A minibinder on the surface of streptococcal RecO

The starting design is an 86-residue minibinder that lays three strands and their neighbouring loops against a largely strand-built face of its target, the DNA repair protein RecO from Streptococcus. Every structure and binding outcome described here is computed, not measured.

Target sequence: MLKSITSKGLVLYNRNFRENDKLVKIFTEQAGKRMFFVKHARNSKLNPVIQPLVMADFLMKINDDGLSYIDDYQEIRTFQHINHDLFTMAYATYVVALADASIQDNEIDSALFVFCKKH

Starting binder sequence: DEQLKRDAKEATFKVLKREYGYTDEQLKNVSANVIEDDDEEDDNPDIRYVNVMITLGGQENFFYFRFNPKTKVATLESAMTLPSAQ

This is the structural model for those sequences.
């Protein structure tokens, strides 16, 4: 069953699926780590928000038994400053890898998400 | 529109069991999602597209189906496997 929620989220990675679509893994504050399907991602209004290390407030449809969907976003925040600072980038990469490895796909870990926000 | 969702699940799972050997137990908590606002053009305007994701054995398996609600036939169009986080 798909549940509509609004939640802060951090994009962990994306992968091309089919010619024009993407699968996007997002660590969400309210629903944990989830995989999202984004149709026509390169030409979608969602393109800016599905890049790795982007944070936003996402309006989404969560599926506990499959792929989830992003309806809209607001308050996009990018880690562009992180990309220009090699030390900060290494730290952010470590945090993303830890979050991806430590969190079950459908678990919620508010403490880990708060840690990501602080840094 | 619940009938469409049930028909799509039945048709796609039939293909998954036949072609990939999935068991009913492996599919017990798997959903088939009919894609809304699909702008793909198809010669048949009745066609719907359906996503299925199956997490099994440390991998996430993604399937994209073309589904005809009138004939109740699903055809697999794309599949992809990604490592699951441990």
């Amino acid at each position: 069953m798909l549940k509509s929620i609004t939640s802060k989220g951090l994009v962990l990675y994306n992968r091309n699926f089919r010619e024009n679509d993407k699968l996007v893994k997002i660590f969400t504050e309210q629903a944990g780590k989830r995989m999202f399907f984004v149709k026509h991602a390169r030409n979608s209004k969602l393109n800016p928000v599905i890049q790795p290390l982007v944070m936003a407030d996402f309006l989404m449809k969560i599926n506990d038994d499959g792929l989830s969907y992003i309806d809209d976003y607001q308050e996009i925040r990018t880690f562009q400053h992180i990309n220009h600072d090699l030390f900060t980038m290494a730290y952010a990469t470590y945090v993303v890898a830890l979050a991806d490895a430590s969190i079950q796909d459908n678990e919620i870990d508010s403490a880990l998400f708060v840690f990501c926000k602080k840094h | 529109d619940e009938q469409l969702k049930r028909d799509a699940k039945e048709a796609t799972f039939k293909v998954l069991k036949r072609e990939y050997g999935y068991t009913d137990e492996q599919l017990k908590n798997v959903s088939a999602n009919v894609i809304e606002d699909d702008d793909e053009e198809d010669d048949n305007p009745d066609i719907r597209y359906v996503n299925v994701m199956i997490t099994l054995g440390g991998q996430e398996n993604f399937f994209y189906f073309r589904f005809n609600p009138k004939t109740k036939v699903a055809t697999l169009e794309s599949a992809m496997t990604l490592p699951s986080a441990q």

At the centre, binder M53, F62, Y64 and M80 cover a nonpolar patch formed by target F17, L23, M35 and L67. Around it, binder E40, E60 and E77 form salt bridges among target R18, K25 and K39. To one side, binder S31 and N33 hydrogen-bond to the target loop bearing N63 and D65. Each mutant is built on and compared with the best design so far, called the template.

The first mutant combines N to V at position 33 with Y to Q at position 64. The predicted binding outcome is a large loss. In the template, loop residue N33 hydrogen-bonds to target N63, while Y64, on the second strand, rests against target F17 and R18 and hydrogen-bonds to K39. The mutant cannot be placed reliably on the target, and the blame cannot be divided between the edits.

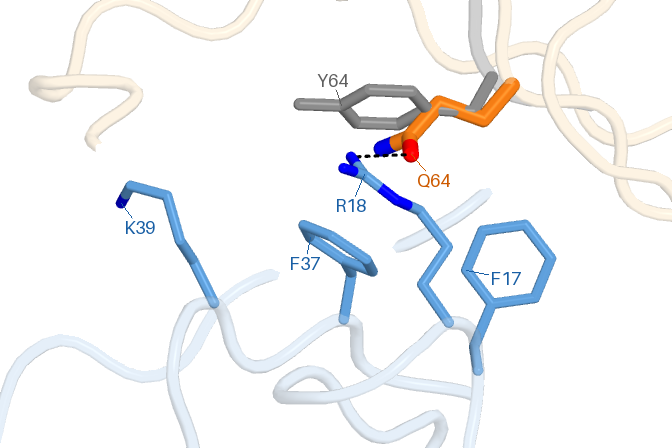
Y to Q at position 64 beside target F17, R18, F37 and K39, with the old side chain gray, the new one orange and target residues blue. In every panel, a dashed line is a polar contact in that particular model; the description keeps to bonds found in a majority of the models.

Should N to R be made at position 51, recognition is predicted to deteriorate sharply. On the binder's first strand, N51 touches target L67 and hydrogen-bonds to Y69. Arginine yields no dependable complex, plausibly because a long, charged chain is unwelcome beside these leucine and aromatic surfaces.

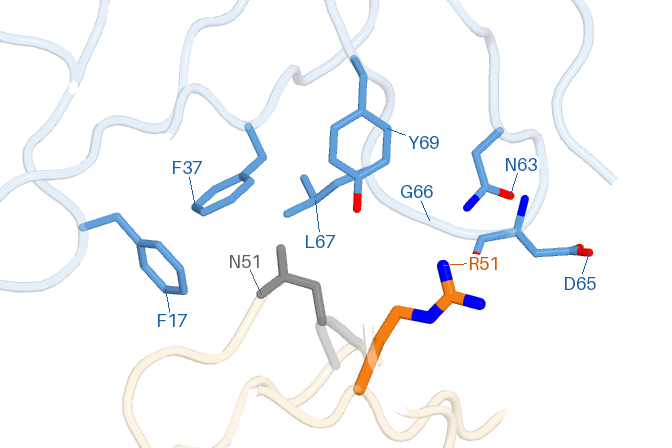
N to R at position 51, with target F17, F37, N63, L67 and Y69.

At the same position 51, N to D is predicted to be affinity-reducing, again with an uncertain binding geometry. Aspartate is nearly the size of asparagine, which suggests that charge itself is costly near target L67.

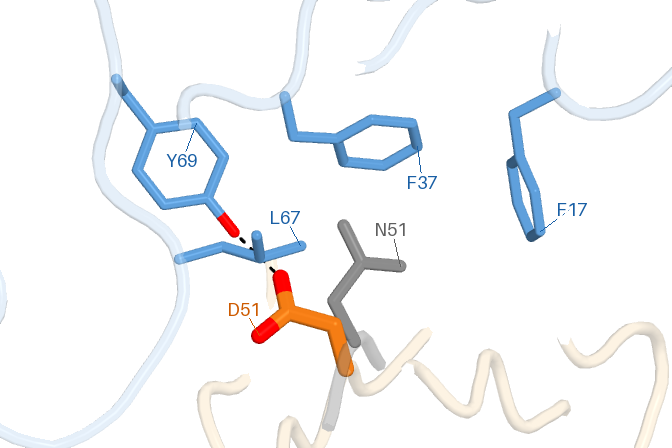
N to D at position 51, with target F17, F37, L67 and Y69.

For Y to R at position 64, the computed outcome against the template is a large loss. No credible arrangement replaces the tyrosine's contacts with target F17, R18 and K39. Repulsion from the latter two, both positive, is a reasonable inference.

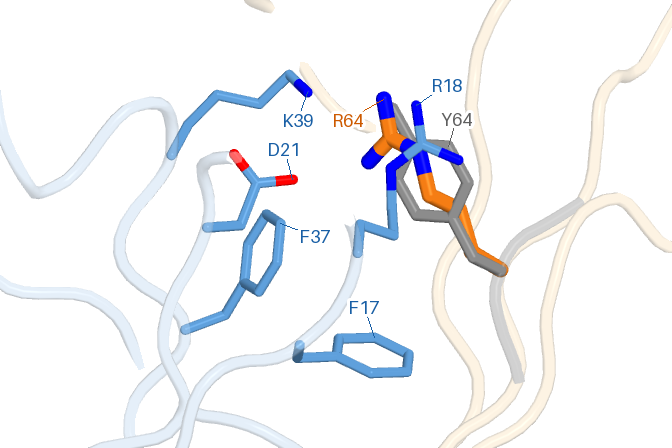
Y to R at position 64, laid onto the template's pose, with target F17, R18, D21, F37 and K39.

With F to W at position 62, recognition is expected to deteriorate severely. From the second strand, binder F62 reaches target F17, L23, M35 and L67. The tryptophan mutant finds no convincing fit, perhaps because its double ring is too bulky for the middle of the interface.

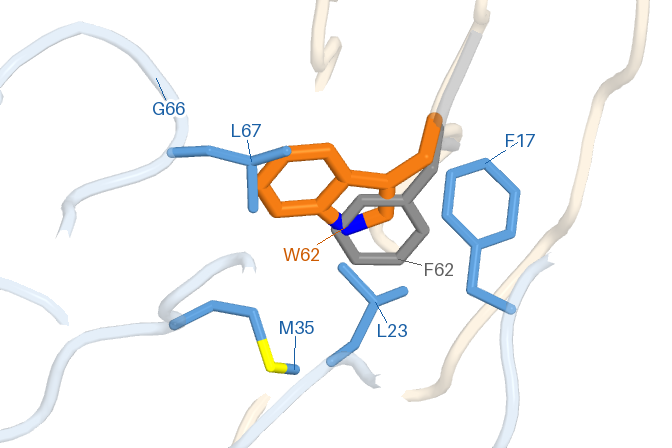
F to W at position 62, superposed on the template's pose, with target F17, L23, M35 and L67.

F to V at position 62 is predicted to be affinity-enhancing. Valine keeps target F17, L23 and L67 but gives up M35. Meanwhile binder L82 gains target L23 and M35, and binder I35 meets target F37. A smaller, strand-favouring side chain apparently lets its neighbours settle onto the patch. This mutant becomes the template.

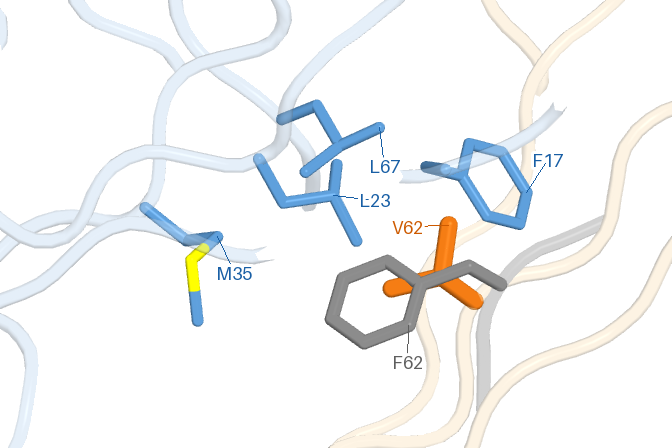
F to V at position 62, with target F17, L23, M35 and L67.

The modelled outcome for A to N at position 85 is a wash. Near the binder's C terminus, alanine only grazes the target around D100, whereas asparagine hydrogen-bonds to that residue's backbone and lies against target A101. The bond from binder N33 to target N63 disappears, possibly offsetting this, and the edit is set aside.

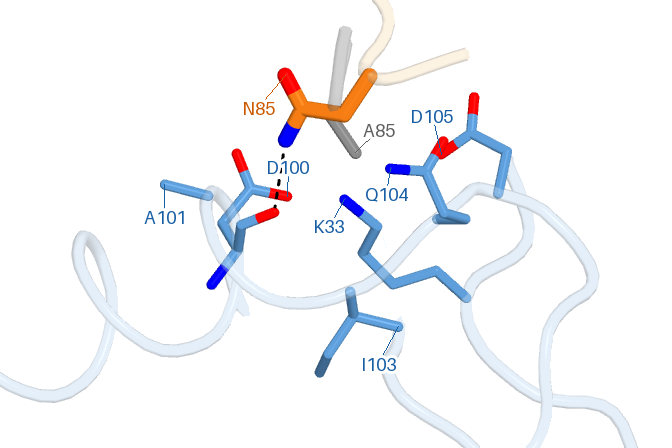
A to N at position 85, with target K33, D100, A101 and I103.

Should N to D be made at position 33, recognition is predicted to improve. In the template, asparagine hydrogen-bonds to target N63 and the L67 backbone and leans on Y69. Aspartate exchanges the backbone bond for one to target Y69, and binder S78 gains contact with target R18. A carboxylate is a strong acceptor, probably well matched to the amide of N63 and the hydroxyl of Y69. The template now carries D33 and V62.

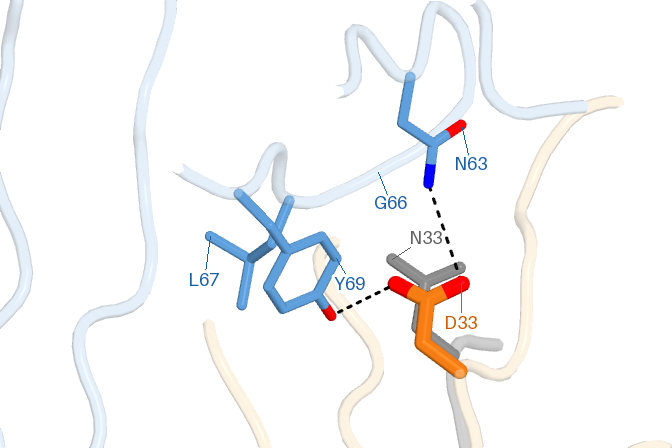
N to D at position 33, with target N63, G66, L67 and Y69.

A to I at position 32 is computed to be strongly affinity-reducing. This loop alanine has no lasting contact with the target, and the mutant has no trustworthy placement, so contacts do not explain the result. The added bulk might disturb the loop that presents binder S31 and D33.

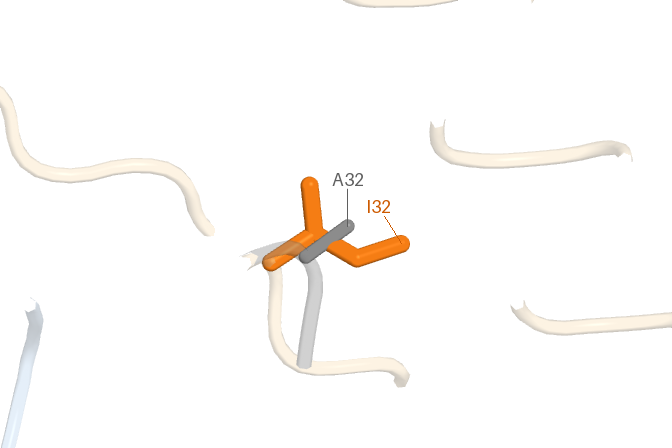
A to I at position 32, with no target residue close enough to draw.

For A to I at position 79 together with A to Y at position 85, the predicted outcome is a loss. Position 79, on the third strand, only brushes target F17 with either side chain. Binder Y85 adds a backbone hydrogen bond to target K33 and contact with A101, while target L23 loses binder L82 and gains M80. These shifts reveal neither a clear cause nor which edit is responsible.

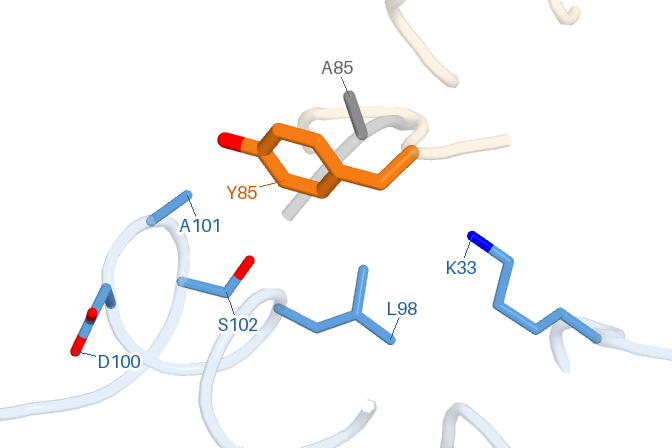
A to Y at position 85, with target K33, L98, D100 and A101.

After K to E at position 28, recognition is expected to continue essentially unaltered. Neither side chain engages the target steadily from the binder's second helix, which probably explains the indifference to charge. The template keeps lysine.

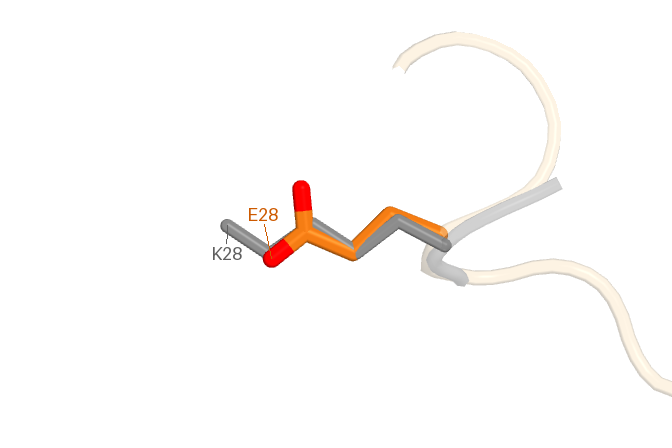
K to E at position 28, with no target residue near enough to show.

The pairing of I to V at position 35 and A to I at position 85 is predicted to be affinity-neutral. Shortening binder loop residue 35 removes its contact with target F37. At the tail, binder I85 and P83 gain backbone hydrogen bonds to target K33 and Y13, respectively. The changes may cancel, and neither edit is retained.

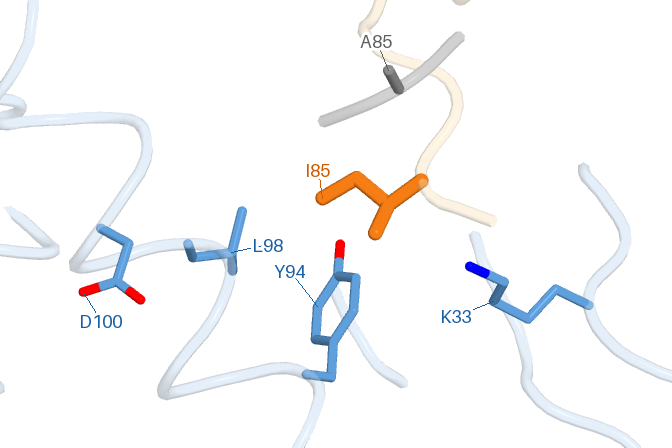
A to I at position 85, with target K33, Y94, L98 and D100.

For Y to G at position 64 combined with E to K at position 77, the computed outcome is a wash. Glycine forfeits the ring's contacts with target R18, F37 and K39 and scarcely reaches F17. Lysine, on the third strand, abandons the salt bridge to target R18. The contacts do not explain why so much can go at so little cost. The template stands.

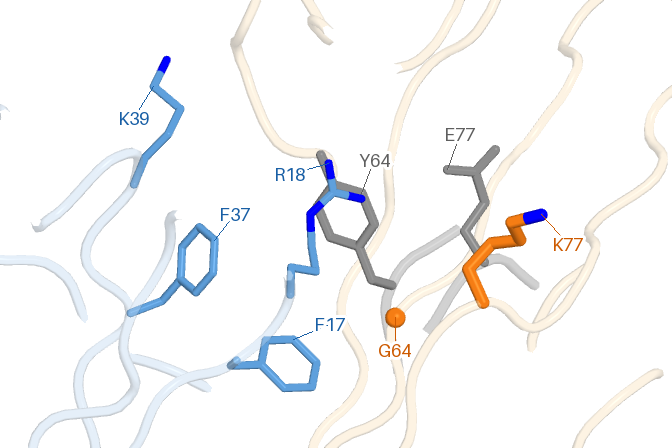
Y to G at position 64 and E to K at position 77, with target F17, R18, F37 and K39.

Should V to F be made at position 62, recognition is predicted to deteriorate greatly. The restored ring touches target F37 as well as valine's partners F17, L23 and L67. Elsewhere, however, binder S31, M53 and L82 lose their packing against target D65, M35 and R15, respectively. A large central residue seems to enrich its own contacts at the expense of the wider fit.

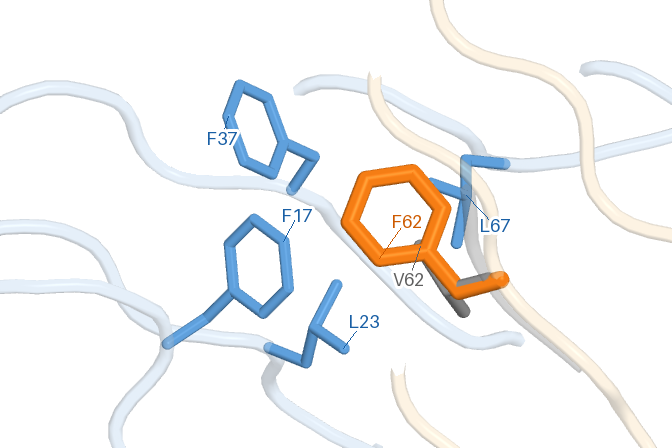
V to F at position 62, with target F17, L23, F37 and L67.

Together, N to L at position 51 and A to N at position 85 are predicted to be affinity-enhancing. Where binder N51 touches only target L67, leucine spans F37, L67 and Y69. Binder N85 turns a glancing approach to target D100 into packing and hydrogen bonding, backbone included. Because N85 alone makes little difference on an earlier template, better nonpolar coverage by leucine is an attractive explanation, but no mutant isolates it. Both edits enter the template.

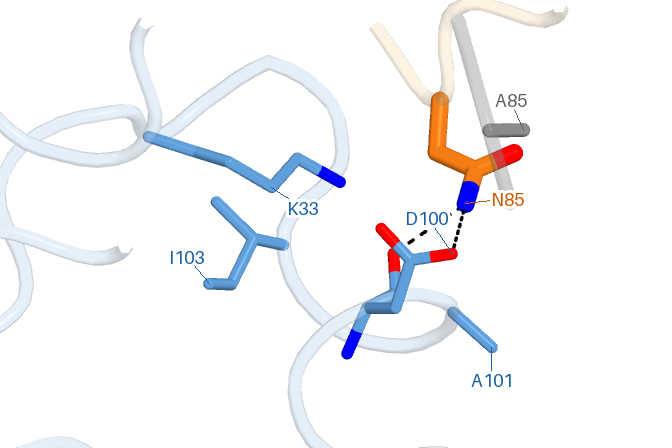
A to N at position 85, with target K33, D100, A101 and I103.

The modelled outcome for L to E at position 51 is a large loss. With leucine's packing against target F37, L67 and Y69 removed, no well-defined complex emerges. As with arginine and aspartate, the likely penalty is that of withdrawing a charge from water into nonpolar surroundings.

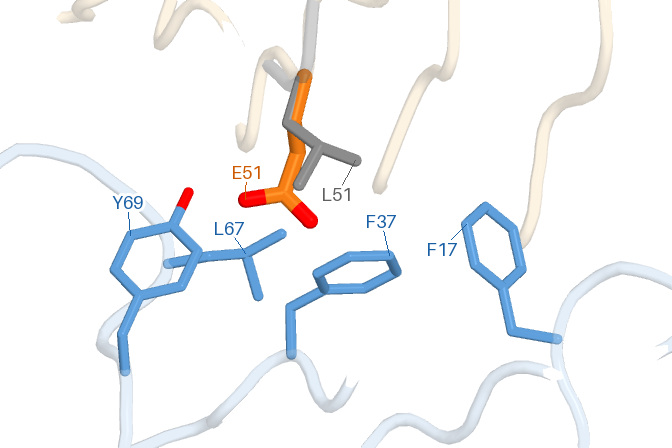
L to E at position 51, laid onto the template's pose, with target F17, F37, L67 and Y69.

With I to T at position 35 and E to D at position 77, recognition is expected to continue much as before. Threonine lets go of target F37, while the shorter acid preserves the salt bridge to target R18. Binder E40 and L82 gain packing against target K39 and R15, respectively, perhaps in compensation. Neither edit is kept.

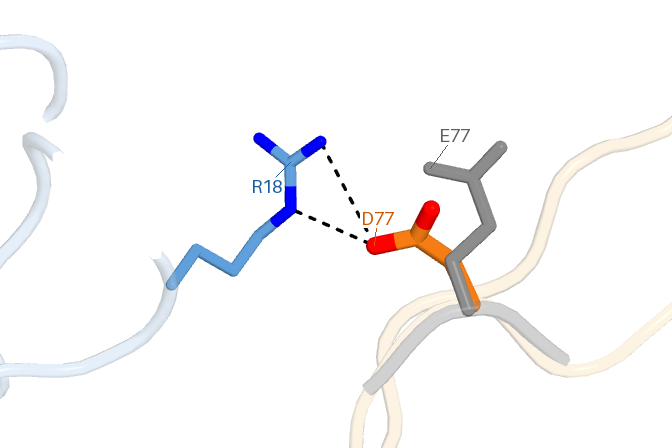
E to D at position 77, with target R18.

Y to H at position 64 is computed to be affinity-reducing. Histidine still lies against target F17 and R18, but hydrogen-bonds to R18 instead of K39. The lost bond is an incomplete explanation at best, since the mutant with G64 and K77 also lacks it and holds level.

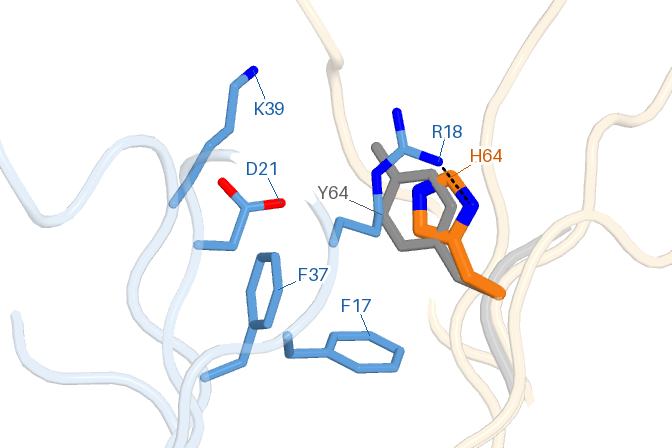
Y to H at position 64, with target F17, R18, D21, F37 and K39.

For D to Q at position 37, the predicted outcome is a wash. Neither residue holds a contact with the target from this binder loop. Binder E41 gains salt bridges to target R18 and K39, and binder Y64 reaches target F37, without evident benefit; salt bridges from flexible loops often contribute little. The template is unchanged.

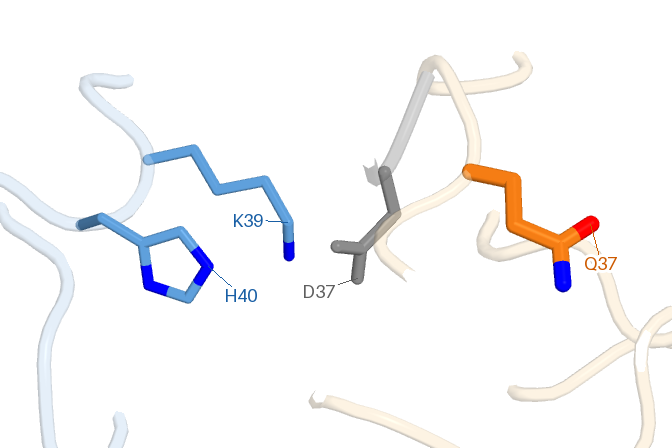
D to Q at position 37, with target K39 and H40.

The best design overall carries N to D at position 33, N to L at position 51, F to V at position 62 and A to N at position 85. Its interface is modelled with confidence, and its predicted binding is far better than that of the start.

Final binder sequence: DEQLKRDAKEATFKVLKREYGYTDEQLKNVSADVIEDDDEEDDNPDIRYVLVMITLGGQENVFYFRFNPKTKVATLESAMTLPSNQ

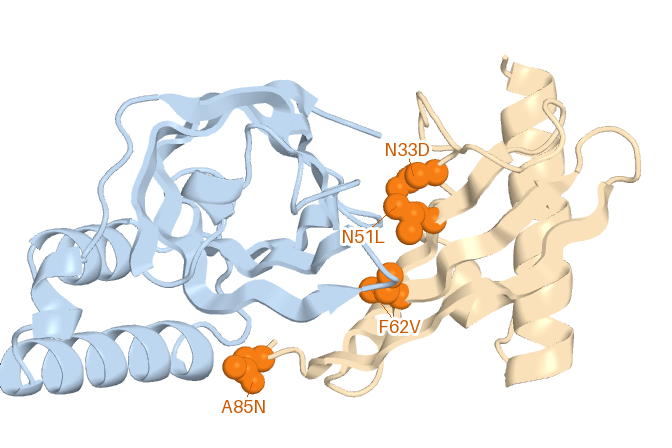
The whole final complex, with the target pale blue, the binder pale orange and the side chains that differ from the start as orange spheres.

The predictions favour a binder that covers target F17, L23, M35, F37 and L67 with nonpolar side chains of moderate size. The clearest preference is for valine at position 62, accompanied in the best design by L51 and by the untested M53, M80 and L82. At the edge, they favour aspartate at position 33, facing target N63 and Y69, beside a small residue at 32. Binder S31, E40 and E60 supply polar contacts to target D65, K39 and K25, respectively, though none is varied. Binder N85 reaches target D100 without a demonstrated benefit of its own.

At binder position 64, tyrosine is preferred to histidine or arginine, although glycine is tolerated alongside K77. Positions 28, 35, 37 and 77 appear permissive in the combinations tried. What the predictions disfavour is a charge of either sign at 51, an aromatic ring at 62, arginine at 64 and the bulk of isoleucine at 32.